Side-chain swaps in a minibinder against the copper chaperone PCu(A)C

Target, PCu(A)C from unclassified Gammaproteobacteria: MKNIFITLALFFSIHAHAFMSGLDDRRDTHGSLEIVGAYIPLGPEGMVNAGYMKLNNTSDTDITLHYITSPVYDAVQIHSTIQKNGVAKMVHAKNLVIPAKGSVALEPGGSHLMLMGPRRNIKEGDEILAIAFGDHEKRYMLKFLVVDPRKQSAQDTQHQHHNH

Starting binder: SLERKVDRLADKIERELRREGIRPDIRIELYPDDEYMDIRLHIGDADVDKAKRVIRGAVGKKDLLDLGLESTDVHIIDKDGNRNVVRIEKN

Structure prediction before any mutation:
Amino acid sequence: MKNIFITLALFFSIHAHAFMSGLDDRRDTHGSLEIVGAYIPLGPEGMVNAGYMKLNNTSDTDITLHYITSPVYDAVQIHSTIQKNGVAKMVHAKNLVIPAKGSVALEPGGSHLMLMGPRRNIKEGDEILAIAFGDHEKRYMLKFLVVDPRKQSAQDTQHQHHNH
Amino acid sequence: SLERKVDRLADKIERELRREGIRPDIRIELYPDDEYMDIRLHIGDADVDKAKRVIRGAVGKKDLLDLGLESTDVHIIDKDGNRNVVRIEKN
Repeated sequence: MKNIFITLALFFSIHAHAFMSGLDDRRDTHGSLEIVGAYIPLGPEGMVNAGYMKLNNTSDTDITLHYITSPVYDAVQIHSTIQKNGVAKMVHAKNLVIPAKGSVALEPGGSHLMLMGPRRNIKEGDEILAIAFGDHEKRYMLKFLVVDPRKQSAQDTQHQHHNH
Repeated sequence: SLERKVDRLADKIERELRREGIRPDIRIELYPDDEYMDIRLHIGDADVDKAKRVIRGAVGKKDLLDLGLESTDVHIIDKDGNRNVVRIEKN
């Protein structure tokens, strides 16, 4: 007869502190992986959302994220840009690899998370939980700040460009 | 307490799976601010479809209400690391 093993963990205190941070101050560190500035630009209601962040790996080994989920969405997909025949193409990637001692940026115009089937309306200032799963059952809690893209663009850039 | 409620749910899941011959290793993380929980069940060589049926019968809306949650994901992980997810929602 095998013994029953139950492991429990509670994370609620960390969430309170993250809510009060600005975008540049938002860091989640899980061992060798640091997640910086995770955000979701607010879009038209009911549409697919994009998720952006920077991922830093301080270890000597690659970190691979195999699966990402969120209670707010039906599905989360990793979309990566690759070069094929001199043309950039967006592909659905199975994994996200953060190289040893390296970084990966998910950013507008590049690779990103595709957040599909929103289960509720989101609003500016919301913090959206996602969980990434890696090798050896590692879990990485991600908290995405919902931002107004018009305000975010004006706040984050020193370059004001006029179209003529 | 919230910990006791989670323990009772874990005990129920364990009991129902063992009744069907499944010996799970259970890990639970609770995210109260997000009204969410993830449950990971390592079932070894056991039948994944049977485990899914047991979970759908054992975990329901009343458990979510008791824990103050909107949803939970139950990740059923086989010996090869293949992941099957059952989402249970309050509504």

All structures and binding effects described here were computed, and experiments might show something different.

1. V85M left predicted binding about the same as that of the start. On the binder's fourth strand, valine had grazed target Y67, and the longer methionine only brushed Y67 and T69, while binder H42 lost its packing against target E137. The extra reach brought no firm contact, and the start remained the working design.

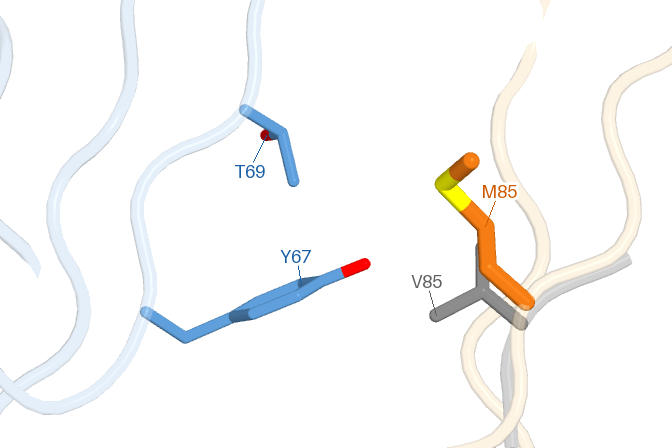
V85M beside target Y67 and T69, with the old side chain in gray, the new one in orange and target residues in blue. These views use one predicted model apiece and draw its polar contacts as dashes; only those that persist from model to model count as bonds in the text.

2. P32R+R40K made predicted binding much weaker and was dropped. Binder P32, in a loop, had no steady target contact, while R40 on the second strand lay against target R139 despite their like charges. The variant had no reliable pose. Losing either proline's rigidity or arginine's flat packing group may have mattered, but the swaps were not separated.

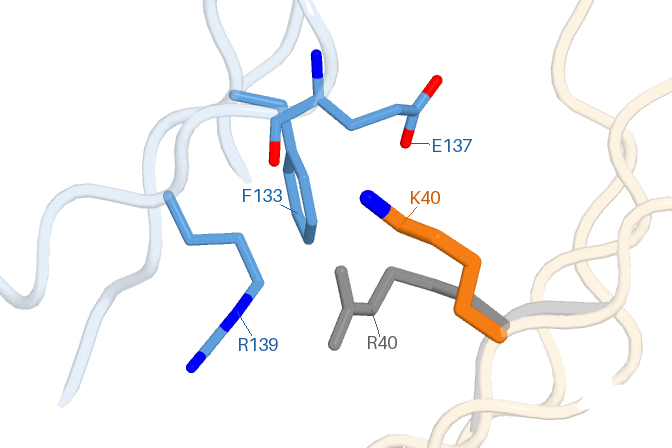
R40K laid onto the earlier pose, near target F133, E137 and R139.

3. With R27D, predicted binding was stronger. Arginine at this first-strand position had no steady partner, whereas aspartate formed a salt bridge and a backbone hydrogen bond with target R139. Putting a negative charge beside that arginine probably helped. Binder D25 and I28 also gained contacts with the target's N-terminal segment, although binder Y31 lost its hydrogen bond to R139. R27D entered the working design.

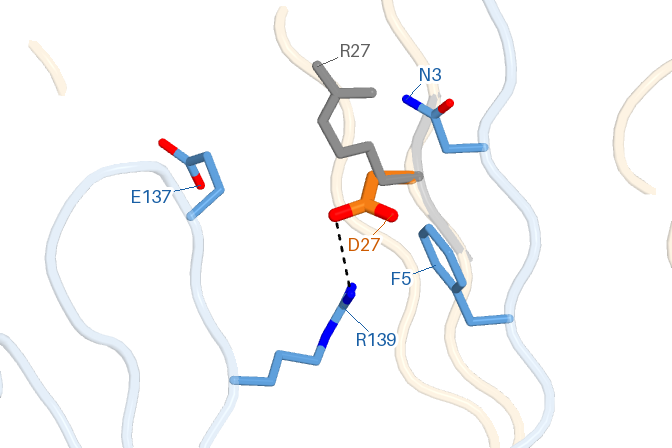
R27D with the old binder laid onto the new pose, near target N3, F5, E137 and R139.

4. Predicted binding was much weaker for I26Y+D34L, and neither swap was kept. On the first strand, Y26 retained isoleucine's contacts with target M1, K2 and N3. In the loop, L34 still rested on target L129 and added A9 and P71, but gave up the salt bridge to target K143. That loss is a plausible cause, though binder Y31 and Y36 also lost some packing and neither swap was tested alone.

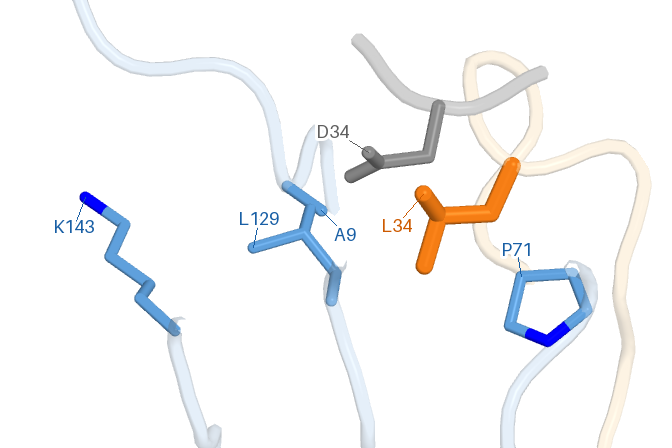
D34L among target A9, P71, L129 and K143.

5. D25M also gave much weaker predicted binding. The first-strand aspartate had hydrogen bonded to the backbone of target M1. Methionine instead lay against target N3 and F5, and binder I26 lost its own backbone bond to M1. The new packing apparently did not make up for those polar links, so D25 stayed.

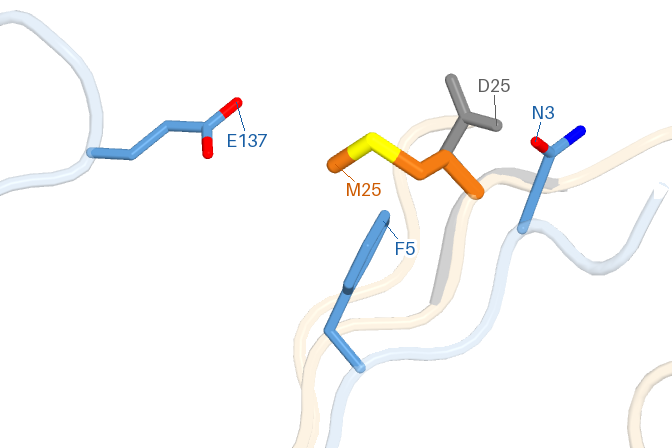
D25M with the old binder laid onto the new pose, near target N3, F5 and E137.

6. D25E+Y31P weakened predicted binding sharply and was set aside. Binder D25 had bonded to target M1, and Y31, farther along the first strand, had covered target T7, L129, I131 and M141. The variant could not be placed with confidence. Proline removes the aromatic ring and a backbone hydrogen bond donor, which makes it the likelier cause, although D25E may have contributed.

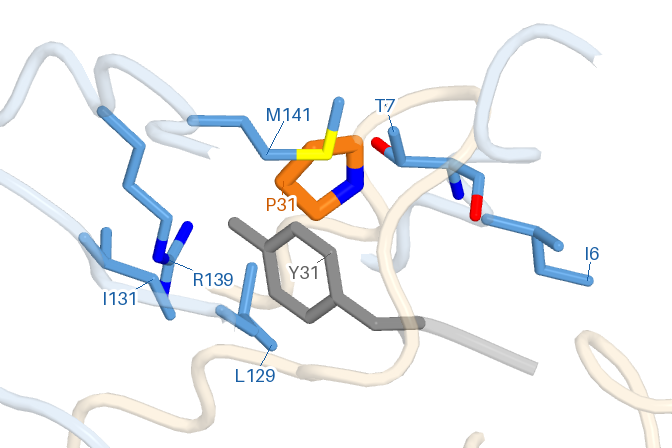
Y31P laid onto the earlier pose, near target T7, L129, I131 and M141.

7. For P32D, predicted binding was far weaker. In the working design this loop proline touched target I6 and L8, and with aspartate no dependable pose emerged. Both variants that put a charged residue here fared badly, suggesting that proline helps to shape the loop between binder Y31 and D34. P32 was retained.

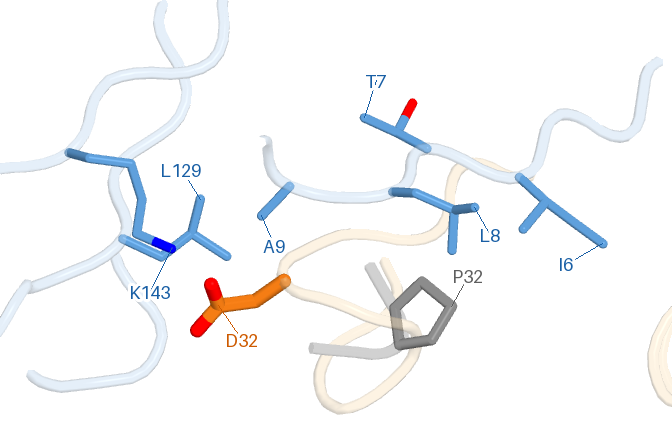
P32D laid onto the earlier pose, near target I6, L8, L129 and K143.

8. I28E strengthened predicted binding. The first-strand isoleucine had paired its backbone with target N3 and F5 and leaned on I4, whereas glutamate only skimmed target R139. Binder V6, D7 and D11 also lost contacts with the target's N-terminal segment, while binder R83 gained a salt bridge to target E137. Glutamate's own contact hardly explains the gain, but those N-terminal contacts appeared dispensable. The working design now carried R27D+I28E.

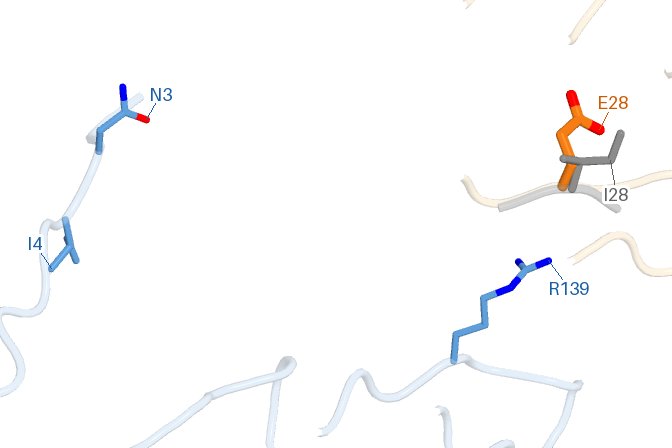
I28E with target N3, I4 and R139.

9. R40V led to much weaker predicted binding and was not adopted. The second-strand arginine had stretched across target F133, E137 and R139, holding E137 through a salt bridge and a hydrogen bond to its backbone. Valine is too short and nonpolar to reproduce those links, but the variant had no trustworthy pose, so the cause remained uncertain.

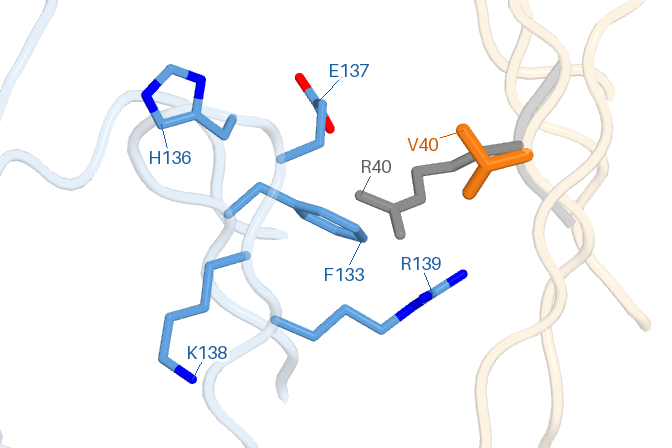
R40V laid onto the earlier pose, near target F133, E137 and R139.

10. L30V made little difference to predicted binding. Neither leucine nor valine at this first-strand position had a steady target contact, and the only loss elsewhere was the packing of binder R40 against target R139. The working design kept L30.

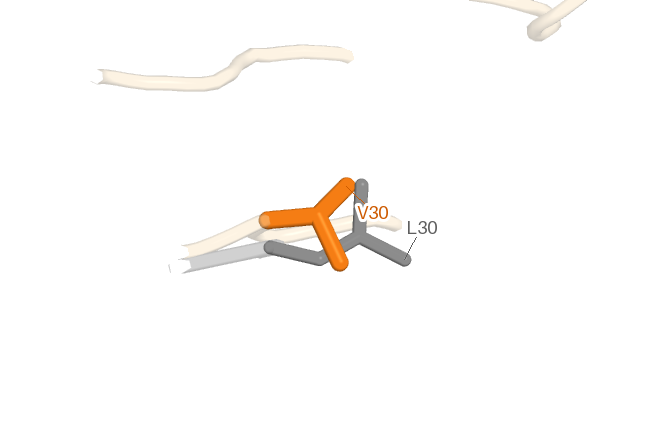
L30V, with no target residue close enough to be drawn.

11. After E28W+E29D, predicted binding was essentially unchanged. On the first strand, W28 found no steady partner, while D29 stayed against target R139 and added a salt bridge to it. Binder Y31 regained its hydrogen bond to R139, but binder D27 and D38 lost their bridges to that residue. The acids seemed to trade a single partner among themselves, and the swaps were not carried forward.

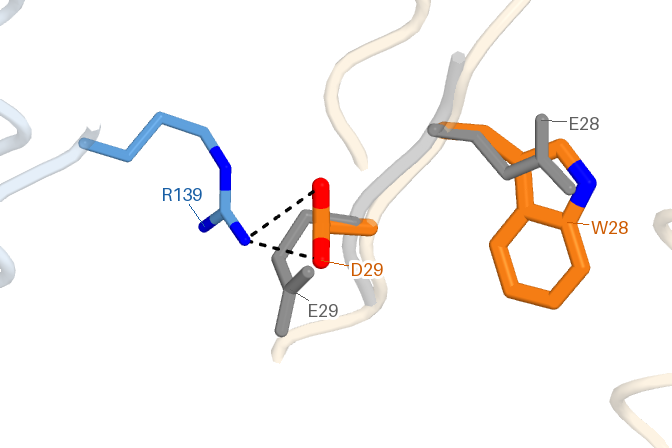
E28W+E29D beside target R139.

12. R40V+L65E produced far weaker predicted binding and was rejected. Binder V40 only grazed target F133, E137 and R139, where arginine had been closely engaged, and position 65 in the third helix had no steady target contact before or after. Binder H42 picked up contacts with E137 and binder E29 bridged to R139, but binder R83 lost its bridge to E137. Since R40V alone had also fared badly, L65E need not have been responsible.

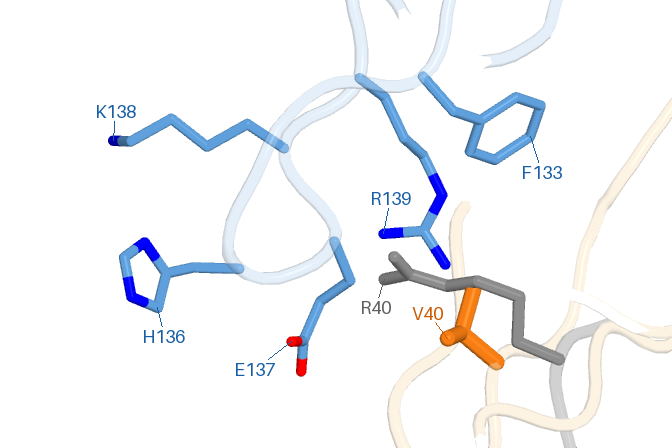
R40V near target F133, H136, E137, K138 and R139.

13. Predicted binding held roughly level with K62D. This third-helix position had no steady target contact with either charge, which fits the neutral result, although binder R40 stopped resting on target R139. The working design was unchanged.

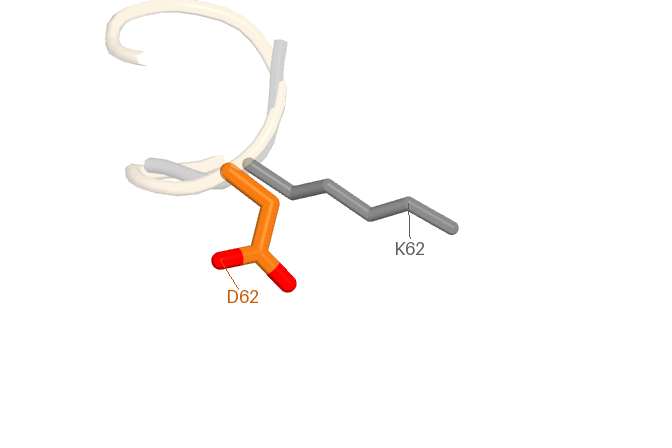
K62D, with no target residue near enough to show.

14. D73L made predicted binding much weaker. The third-strand aspartate had only a glancing contact with target T69, and leucine touched T69 and S70 just as lightly. However, the pose shifted, costing binder R40 its packing against target R139 and binder R83 its salt bridge to target E137. Aspartate may help to set the binder's orientation despite its slight contact, and it was retained.

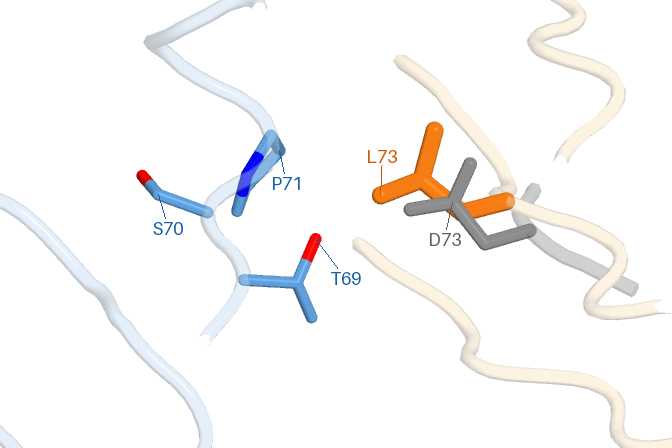
D73L next to target T69, S70 and P71.

15. With R40K+R87W, predicted binding was far weaker, and both swaps were discarded. Binder R40 had gripped target E137, while R87 on the fourth strand had hydrogen bonded to the backbone of target S70 and Y73 and lain against P71 and R119. No reliable pose was found for the variant. Tryptophan lacks arginine's flexible reach and multiple donors, but R40K, present in an earlier poor variant too, could share the blame.

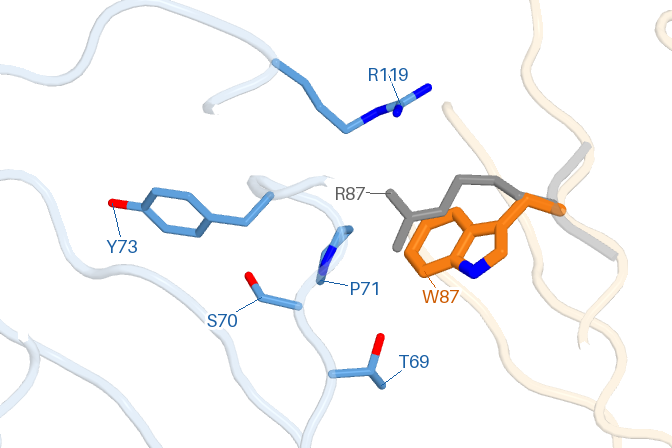
R87W laid onto the earlier pose, near target S70, P71, Y73 and R119.

16. L30V+R40V gave stronger predicted binding. Binder position 30 still had no steady target contact. V40 sat against target E137 without arginine's polar links or its like charge beside target R139, and binder D27 regained its backbone hydrogen bond to R139. Alone, L30V had been neutral and R40V very harmful, so the benefit belonged to the pair. The smaller residue at 30 may let the neighboring strands settle in a way that suits V40, though the contacts do not establish this. Both swaps joined the working design.

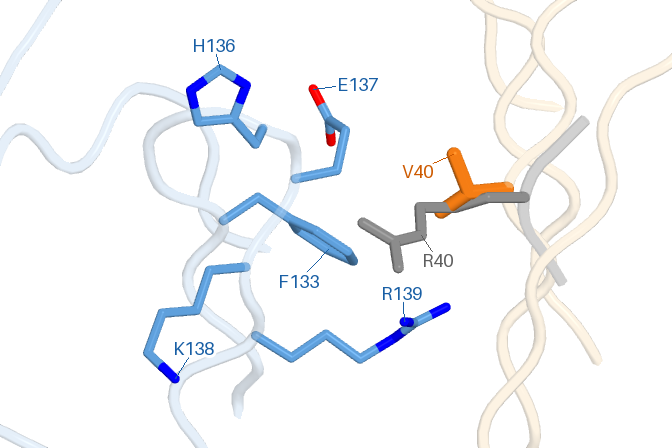
R40V with target F133, E137 and R139.

17. D73F+E89R left predicted binding much weaker and was not kept. Binder D73 had brushed target T69, and E89 on the fourth strand had formed a salt bridge with target R119. The variant's placement was uncertain. Arginine at 89 would be expected to repel R119, and a bulky nonpolar residue at 73 had already done harm, so either swap could account for the result.

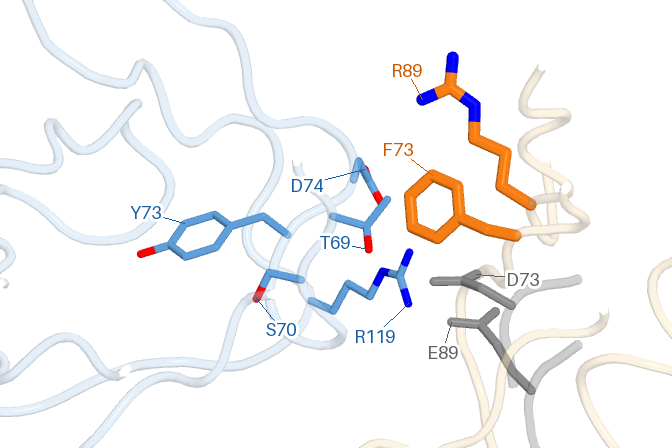
D73F+E89R near target T69, S70, Y73, D74 and R119.

18. Much weaker predicted binding followed R83L+E89D, so the working design stood. On the fourth strand, L83 stayed against target Y67 but could not form arginine's salt bridge to target E137. The shorter D89 kept the bridge to target R119 but lost the packing. Binder H75 also came away from target Y67 and F133, and binder Y31 from target L129. Both charge and length may have mattered, but their effects were not separated.

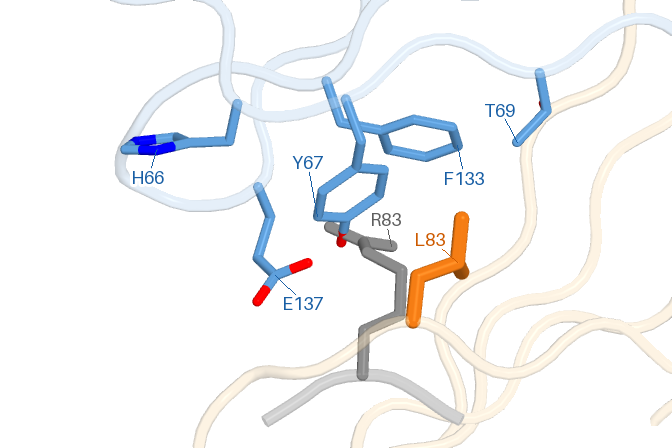
R83L among target H66, Y67, T69, F133 and E137.

The best design overall was variant 16, which carried R27D+I28E+L30V+R40V. Its predicted binding was far stronger than that of the start, and its interface was modelled with confidence.

Final binder: SLERKVDRLADKIERELRREGIRPDIDEEVYPDDEYMDIVLHIGDADVDKAKRVIRGAVGKKDLLDLGLESTDVHIIDKDGNRNVVRIEKN

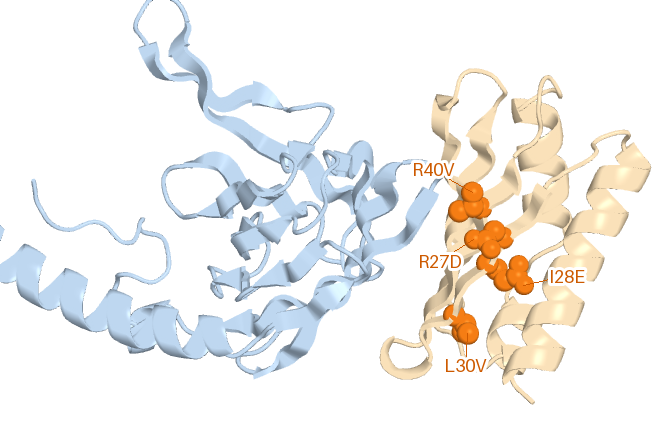
The whole final complex, with the target in pale blue, the binder in pale orange and the side chains of R27D+I28E+L30V+R40V as orange spheres.

The predictions favor a binder sheet that meets the target's basic residues with acids. Binder D27 and D38 form salt bridges to target R139, with binder E29 alongside, while binder D34 pairs with target K143 and binder E89 with target R119. Aromatic side chains cover the nonpolar patches: binder Y31 lies on target L129, I131 and M141, binder Y36 on target P71 and L129, and binder H75 on target Y67 and F133. Arginine suits binder position 83, where it reaches target Y67 and E137, and position 87, where it bonds to the backbone of target S70 and Y73. Glutamate is preferred to isoleucine at binder position 28, even at the cost of contacts with the target's N-terminal segment, and valine at 40 is favored only together with V30.

The predictions argue against replacing binder P32 with a charged residue, D25 with methionine or D73 with a bulky nonpolar side chain. On the less certain evidence of paired swaps, they also disfavor proline at 31, tryptophan at 87 and removal of the salt bridges made by binder positions 34, 83 and 89.